# Tuning a minibinder against a universal stress protein

The starting design was a 69-residue minibinder set against an exposed strand and a neighbouring helix of its target, a universal stress protein family protein from Pseudomonadota.

Target: MYFKNLLVAVDGSDHAMKALELAVQLEDKFDSNLHILSVYRHYGMFESSHSLVRPRQELAGPDEALRQIAQEIVDMAAKRAEELGATGIKKVVKRGKAARTILEYSKDKGIDCIVMGKRGIGDGGGGLLGSTSNRVATLAHCTCITVK

Starting binder: MDITVFLSAELKTRLKRSERVREKLVDVLESYEASSGGPVEVAVRKRPGGRQSVEPLTLEELARLDDLR

Predicted structure:
Amino acid sequence: MYFKNLLVAVDGSDHAMKALELAVQLEDKFDSNLHILSVYRHYGMFESSHSLVRPRQELAGPDEALRQIAQEIVDMAAKRAEELGATGIKKVVKRGKAARTILEYSKDKGIDCIVMGKRGIGDGGGGLLGSTSNRVATLAHCTCITVK
Amino acid sequence: MDITVFLSAELKTRLKRSERVREKLVDVLESYEASSGGPVEVAVRKRPGGRQSVEPLTLEELARLDDLR
């Protein structure tokens, strides 16, 4: 009973969508439960200069907008997975740091294989793993597959 | 490289003892290798959850894992 619970992490990048395609093939072969996860985080911590001025999160709109974007990413990924023949998809949106959230969700839900893109949105080109995929591949309790 | 598999020690042990599970995984990975034109890289983690060294394994070696000692 291996590959019972698969997780694919998606962020709207091409690499994540290739990872989704692989995850669907695994789901078909192993009759897996497929979890599609997108993680969003607040812009103020990481998008602008770390100077004295950063947004105070005094408006609920920016956080809700980020959540809605993550939901759209998961919805599109699930639609693509269904087009490829997947069934029984669980769509998940979480707030937090990407790698930490992926690792915590995986342990909490008994994920036995994590599939993700080698690089995500905002990572540069090249052959190196993005920071999120590198951390997950290094620290996961289970098998991890990265796709380019 | 199009695909890298960071294989847990637990899964490696299972693949050595279950031809069925091993063949299913290899079938999926071979399909991607053929379509991408590049090799699938497999890396066996020596420690759960650690950044320690990994040992490389080819897809052919993965397919014959029960013969490797």
């Amino acid at each position: 009973m291996y590959f019972k619970n698969l997780l694919v992490a998606v962020d709207g990048s091409d690499h994540a969508m290739k990872a989704l395609e692989l995850a669907v093939q695994l789901e078909d072969k192993f009759d897996s439960n497929l979890h599609i996860l997108s993680v969003y985080r607040h812009y103020g911590m990481f998008e602008s200069s770390h100077s004295l001025v950063r947004p105070r999160q005094e408006l609920a709109g920016p956080d809700e907008a980020l959540r809605q974007i993550a939901q759209e990413i998961v919805d599109m990924a699930a639609k693509r997975a269904e087009e490829l023949g997947a069934t029984g998809i669980k769509k998940v949106v979480k707030r937090g740091k990407a790698a930490r959230t992926i690792l915590e969700y995986s342990k909490d839900k008994g994920i036995d294989c994590i599939v993700m893109g080698k690089r995500g949105i905002g990572d540069g080109g090249g052959g190196l793993l993005g920071s999120t995929s590198n951390r997950v591949a290094t620290l996961a309790h289970c098998t991890c597959i990265t796709v380019k | 490289m199009d695909i890298t598999v960071f294989l847990s020690a637990e899964l490696k042990t299972r693949l050595k003892r279950s031809e069925r599970v091993r063949e299913k995984l290899v079938d999926v990975l071979e399909s991607y290798e053929a379509s991408s034109g590049g090799p699938v890289e497999v890396a066996v983690r020596k420690r759960p959850g650690g950044r320690q060294s990994v040992e490389p394994l080819t897809l052919e070696e993965l397919a014959r894992l029960d013969d490797l000692r």

The binder's first strand paired with the target's, with backbone hydrogen bonds from D2, T4 and F6 to target K148, T146 and C144. Its second helix lay across target L22, Q25, L26, K29 and F30, while R45, on its second strand, reached the target backbone. All structures and binding outcomes here were computed, and none was measured.

Each candidate was made from the parent, meaning the best design so far. Edited residues always belong to the binder.

## 1. Y32R

Y32, in the second helix, touched target L22 and Q25 and hydrogen-bonded to the backbone of target E21 and L22. Predicted binding was about the same with arginine, so the parent stayed. R32 kept the packing, formed a salt bridge with target E21 and hydrogen-bonded to Q25, apparently an even trade of polar contacts.

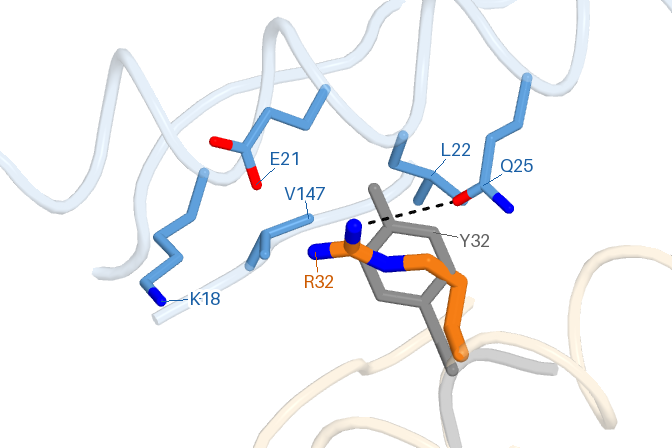
Y32R near target K18, E21, L22, Q25 and V147, with the old side chain gray, the new one orange and target residues blue. Throughout, dashed lines are the polar contacts of just the one model drawn; a bond that most other predictions lack is treated as absent in the text.

## 2. V5I

V5, in the first strand, rested on target I145. The candidate was predicted to bind more weakly. Isoleucine still met I145, but binder I3 lost target V147, suggesting that the extra carbon disturbed the strand's fit.

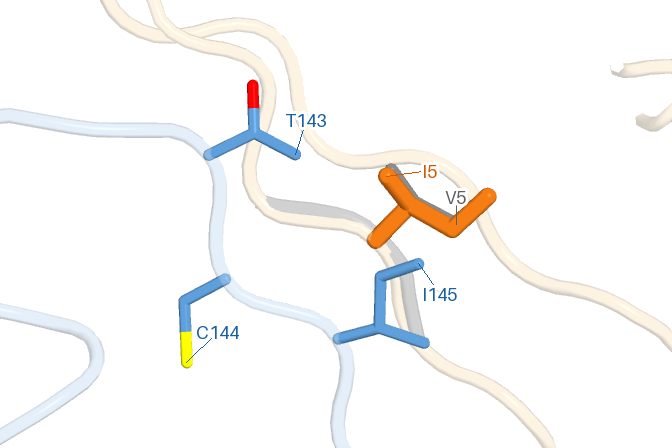
V5I beside target T143, C144 and I145.

## 3. V21W, D27Y and R51A

In the second helix, V21 touched target F30 and D27 formed a salt bridge with target K29. Loop residue R51 had no consistent partner. Together, the edits weakened predicted binding. W21 added target M1 and Y2, and A51 reached target T138, but Y27 could not keep the salt bridge. That loss may have outweighed the added packing.

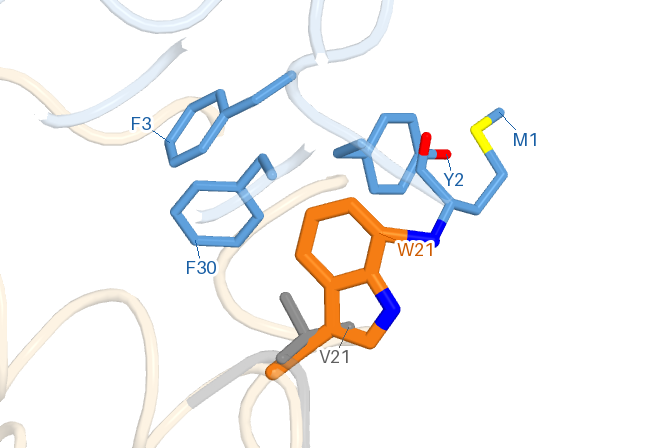
V21W among target M1, Y2, F3 and F30.

## 4. T4S and L11I

Besides pairing with the target strand, T4 hydrogen-bonded to target K118. L11, in the first helix, lay against target F3 and T143. The prediction was for weaker binding. Serine preserved the hydrogen bonds, whereas I11 only grazed T143 and binder S8 lost some of its hold nearby. Isoleucine's branching may fit poorly here, though neither edit was tested alone.

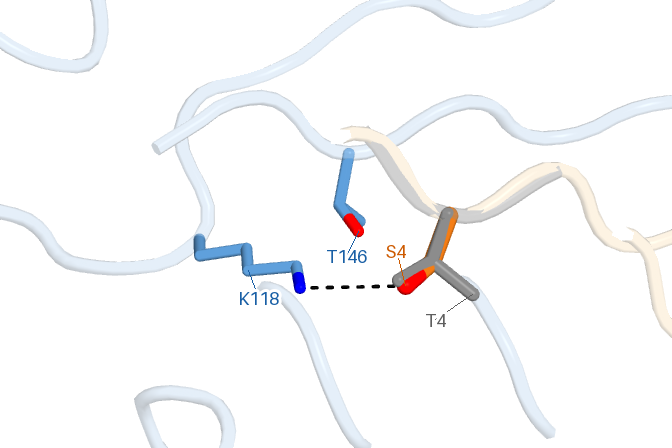
T4S with target K118 and T146.

## 5. F6Y, R14W and K24Q

F6 covered target A137, C144 and T146. R14, in the first helix, brushed target M1 and Y2, and K24, in the second, leaned on target K29 and F30. This combination was predicted to bind more weakly. W14 packed more fully and Q24 kept both partners, but Y6 lost target T146, perhaps because its hydroxyl suited that largely nonpolar patch poorly.

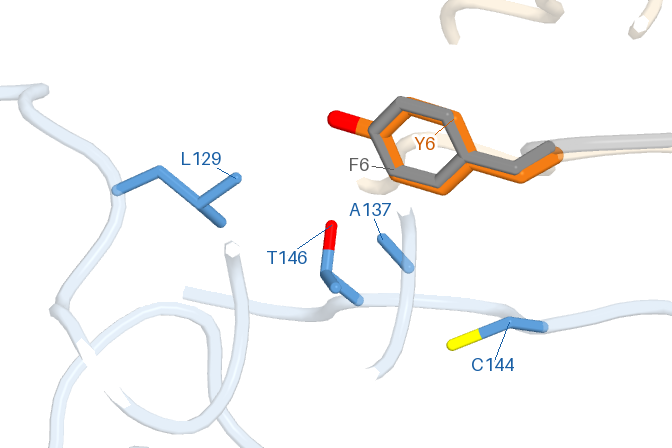
F6Y near target L129, A137, C144 and T146.

## 6. D2Y and F6E

D2 paired with target K148, and F6 supplied the ring over target A137, C144 and T146. Modelled binding weakened. Both backbone pairings survived and binder Y2 lay along K148, but E6 lost all the ring's packing and binder T4 lost its bond to target K118. Putting a charge in the ring's place was a likely cost.

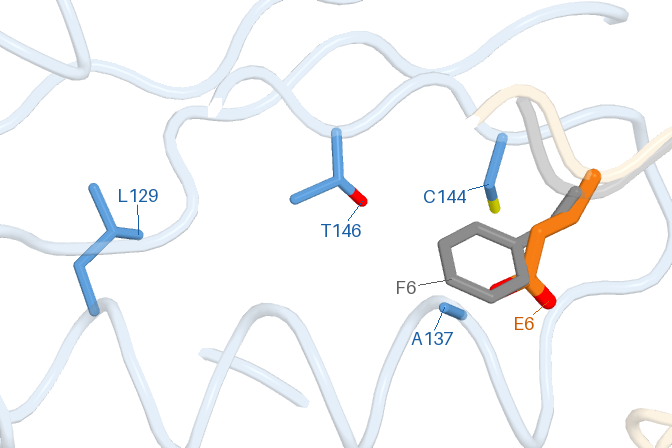
F6E facing target L129, A137, C144 and T146.

## 7. L7S

L7, at the end of the first strand, made only glancing contact with target T143. With serine, the design was predicted to bind far more weakly. No reliable pose emerged, so contacts cannot explain the drop. Leucine may have been supporting the binder's own fold.

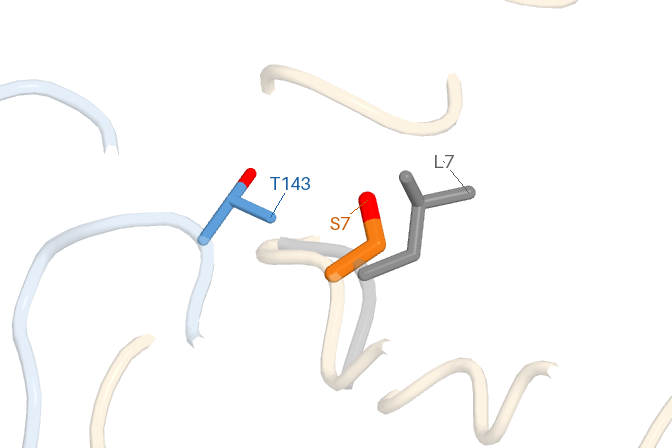
L7S next to target T143.

## 8. D2E, D27E and Y32M

D2 paired with target K148, D27 bridged to target K29, and Y32 bonded to the backbone of target E21 and L22. Weaker binding was predicted. E2 gained a salt bridge with target K118, but E27 kept its bridge without the packing, and M32 packed without tyrosine's hydrogen bonds. Either loss could have contributed.

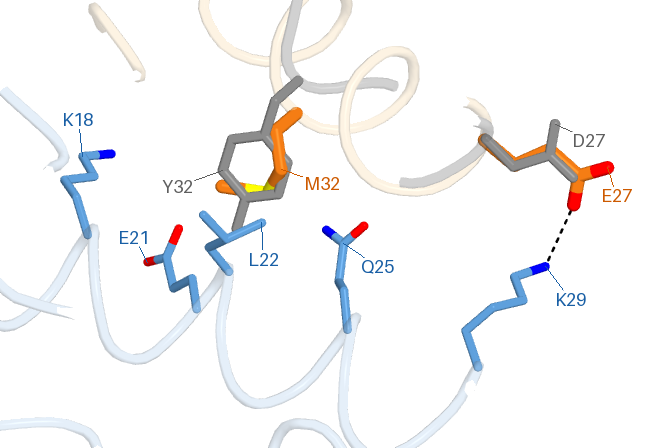
Y32M and D27E along target K18, E21, L22, Q25 and K29.

## 9. Y32F and R45E

Both original residues hydrogen-bonded to the target backbone, Y32 at E21 and L22, and R45 at A137 and C142. This candidate was expected to bind more weakly. F32 packed against target E21, L22 and V147, while E45 found no lasting partner. Glutamate cannot donate hydrogen bonds to backbone carbonyls as arginine does, a plausible part of the cost.

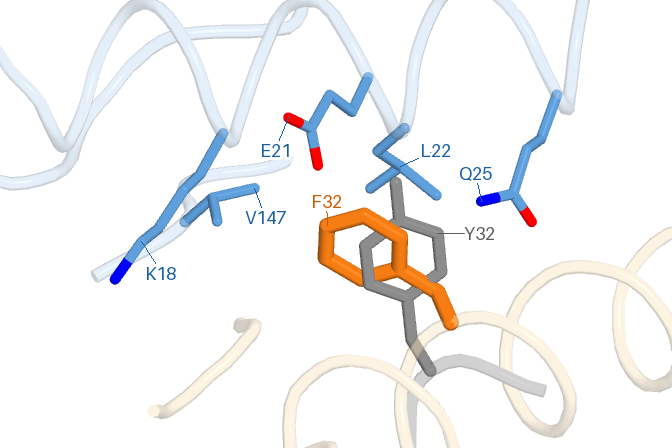
Y32F near target K18, E21, L22, Q25 and V147.

## 10. K24Q, V28T and Y32D

Along the second helix, K24 touched target K29 and F30, V28 touched target Q25, L26 and K29, and Y32 touched target L22 and Q25. Predicted affinity fell. Q24 bonded to the backbone of K29, but T28 lost that residue and D32 had no stable contact. The more polar helix face probably packed less well.

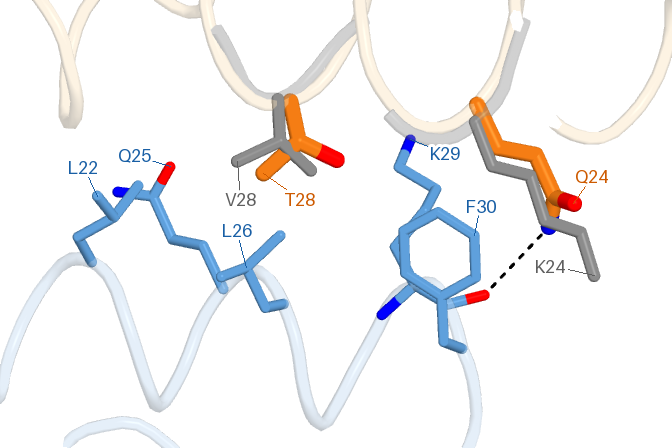
V28T and K24Q against target L22, Q25, L26, K29 and F30.

## 11. K24L

K24 spanned target K29 and F30. The leucine version was predicted to bind more weakly. L24 kept only F30, and binder D27 lost its salt bridge to K29. Lysine's long chain may have helped position that target side chain.

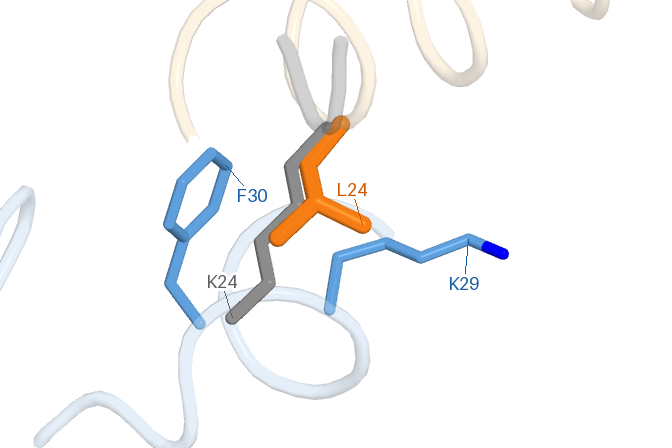
K24L beside target K29 and F30.

## 12. D2N, L11A and G49R

D2 paired with target K148, L11 touched target F3 and T143, and loop residue G49 skimmed target T138, L139 and A140. Predicted binding was essentially unchanged, and the parent was retained. N2 kept the pairing, A11 made little contact and R49 none that lasted. Binder S8 lost its contacts, but binder L7 and L15 settled against target T143 and Y2, possibly compensating.

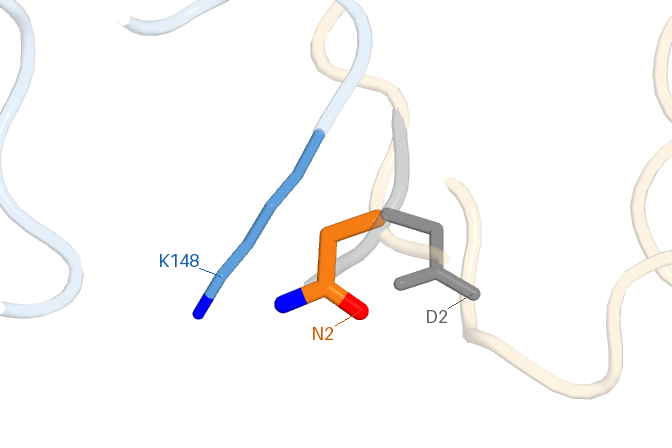
D2N with target K148.

## 13. M1W and D27Y

Binder M1 made a backbone hydrogen bond to target K118, and D27 paired its charge with target K29. The result was weaker computed binding. W1 spread over target K18, E21 and V147, but the hydrogen bond and salt bridge both disappeared. As in candidate 3, extra aromatic packing may not have repaid the polar losses.

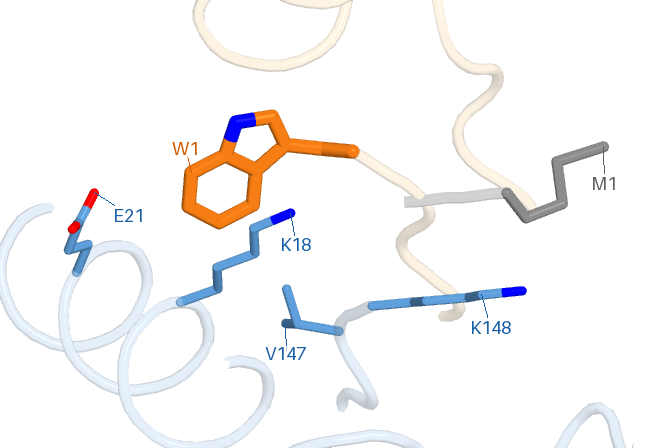
M1W near target K18, E21, V147 and K148, with the old binder laid onto the new pose.

## 14. F6P and R45E

F6 packed around target C144 and paired with its backbone, while R45 bonded to target A137 and C142. Far weaker binding was predicted, and the pose was too uncertain to read. Proline lacks the backbone NH used in strand pairing, and glutamate reverses arginine's charge, so two neighbouring anchors may have failed together.

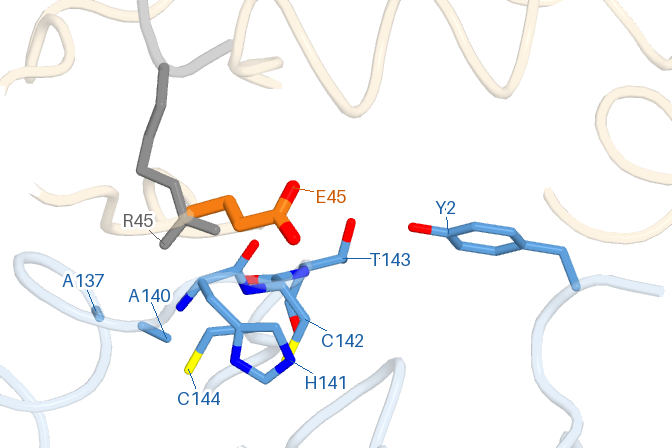
R45E, laid onto the parent's pose, near target Y2, A137, A140, H141, C142, T143 and C144.

## 15. S31L

S31, in the second helix, scarcely reached target Q25. The candidate was predicted to bind more weakly. Leucine made equally little contact and binder M1 gained target K18, so the contacts leave this result unexplained.

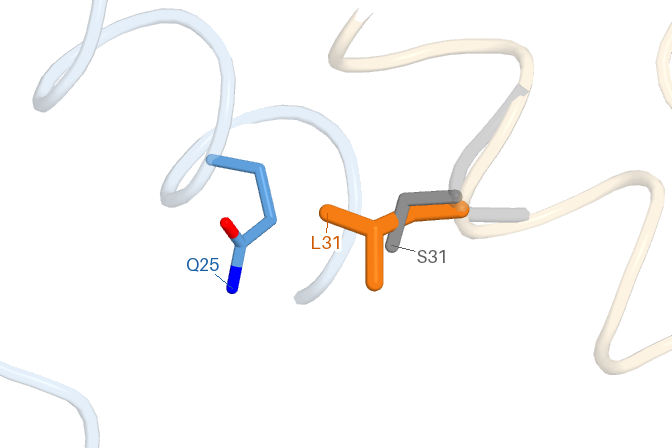
S31L beside target Q25.

## 16. L11T and Y32E

L11 sat against target F3 and T143, and Y32 engaged target E21, L22 and Q25. This candidate was predicted to bind more tightly and became the parent. T11 hydrogen-bonded to T143, while binder S8 gave up one bond there, and E32 touched and hydrogen-bonded to Q25. Matching polar side chains to polar partners may have helped, but neither edit can be credited alone.

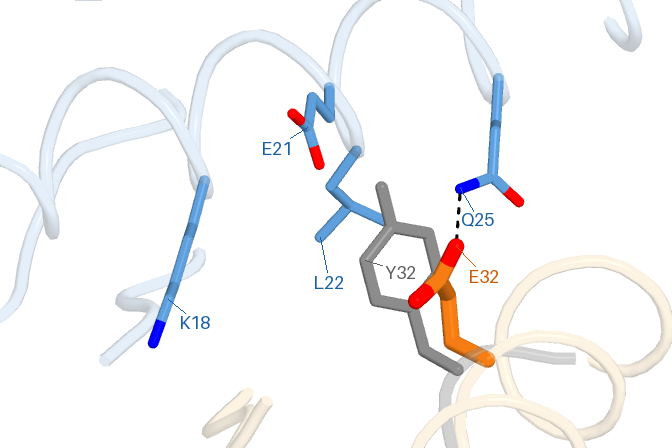
Y32E near target K18, E21, L22 and Q25.

## 17. R14V

In the new parent, R14 rested on target Y2. Valine tightened predicted binding and was carried forward. V14 kept that contact, and binder T11 gained target F3, although binder D2 lost its packing against target K148. A compact nonpolar side chain may have let the first helix seat better.

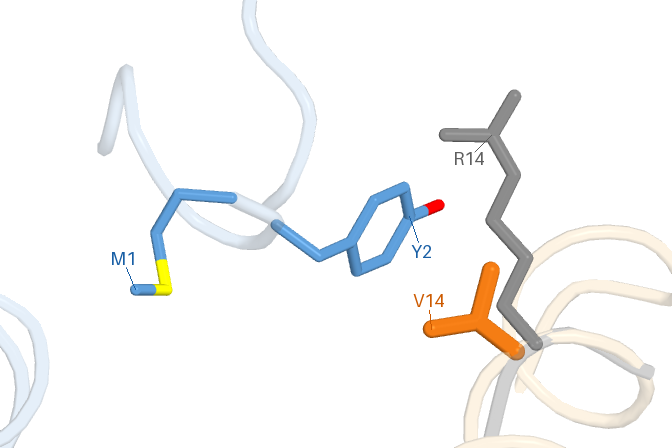
R14V with target M1 and Y2.

## 18. L25F, S35R and P48G

In the second helix, L25 touched target F3 and S35 had no regular partner. Loop residue P48 lay against target H141. The candidate was predicted to bind more tightly, and all three edits were kept. F25 reached target F3, L26, F30 and I145, while R35 and G48 made no persistent contact. Filling that hydrophobic pocket is the likeliest explanation, though L25F was never isolated.

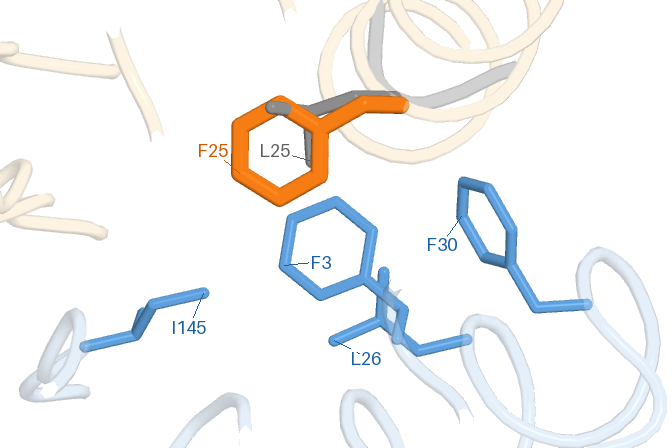
L25F among target F3, L26, F30 and I145.

## The resulting design

Candidate 18 was the best overall, carrying L11T, R14V, L25F, Y32E, S35R and P48G. It was predicted to bind far more tightly than the start, with a confidently modelled interface.

Final binder: MDITVFLSAETKTVLKRSERVREKFVDVLESEEARSGGPVEVAVRKRGGGRQSVEPLTLEELARLDDLR

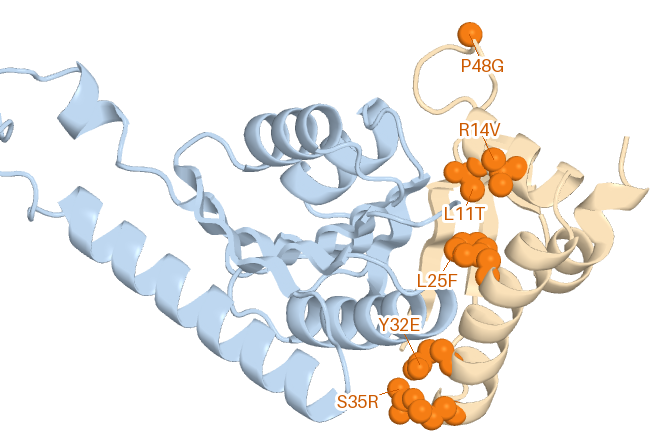
The final complex, with the target pale blue, the binder pale orange and side chains that differ from the start as orange spheres.

## What this target wants

The predictions favored a binder strand paired with target C144, T146 and K148, with valine at position 5, phenylalanine at 6 and leucine at 7, and with R45 donating hydrogen bonds to the nearby target backbone. Around target Y2, F3, L26 and F30, they favored nonpolar side chains: compact valines at binder positions 14, 21 and 28, and an aromatic ring at 25. The preferred polar contacts were T11 with target T143, E32 with target Q25, and an acid at 27 with target K29, flanked by binder K24. Several of these preferences rested on combined edits.

The predictions argued against serine at 7, isoleucine at 5 and leucine at 24 or 31. Every combination that replaced F6, reversed the charge at 45 or removed the acid at 27 also had weaker predicted binding, even when it added contacts elsewhere.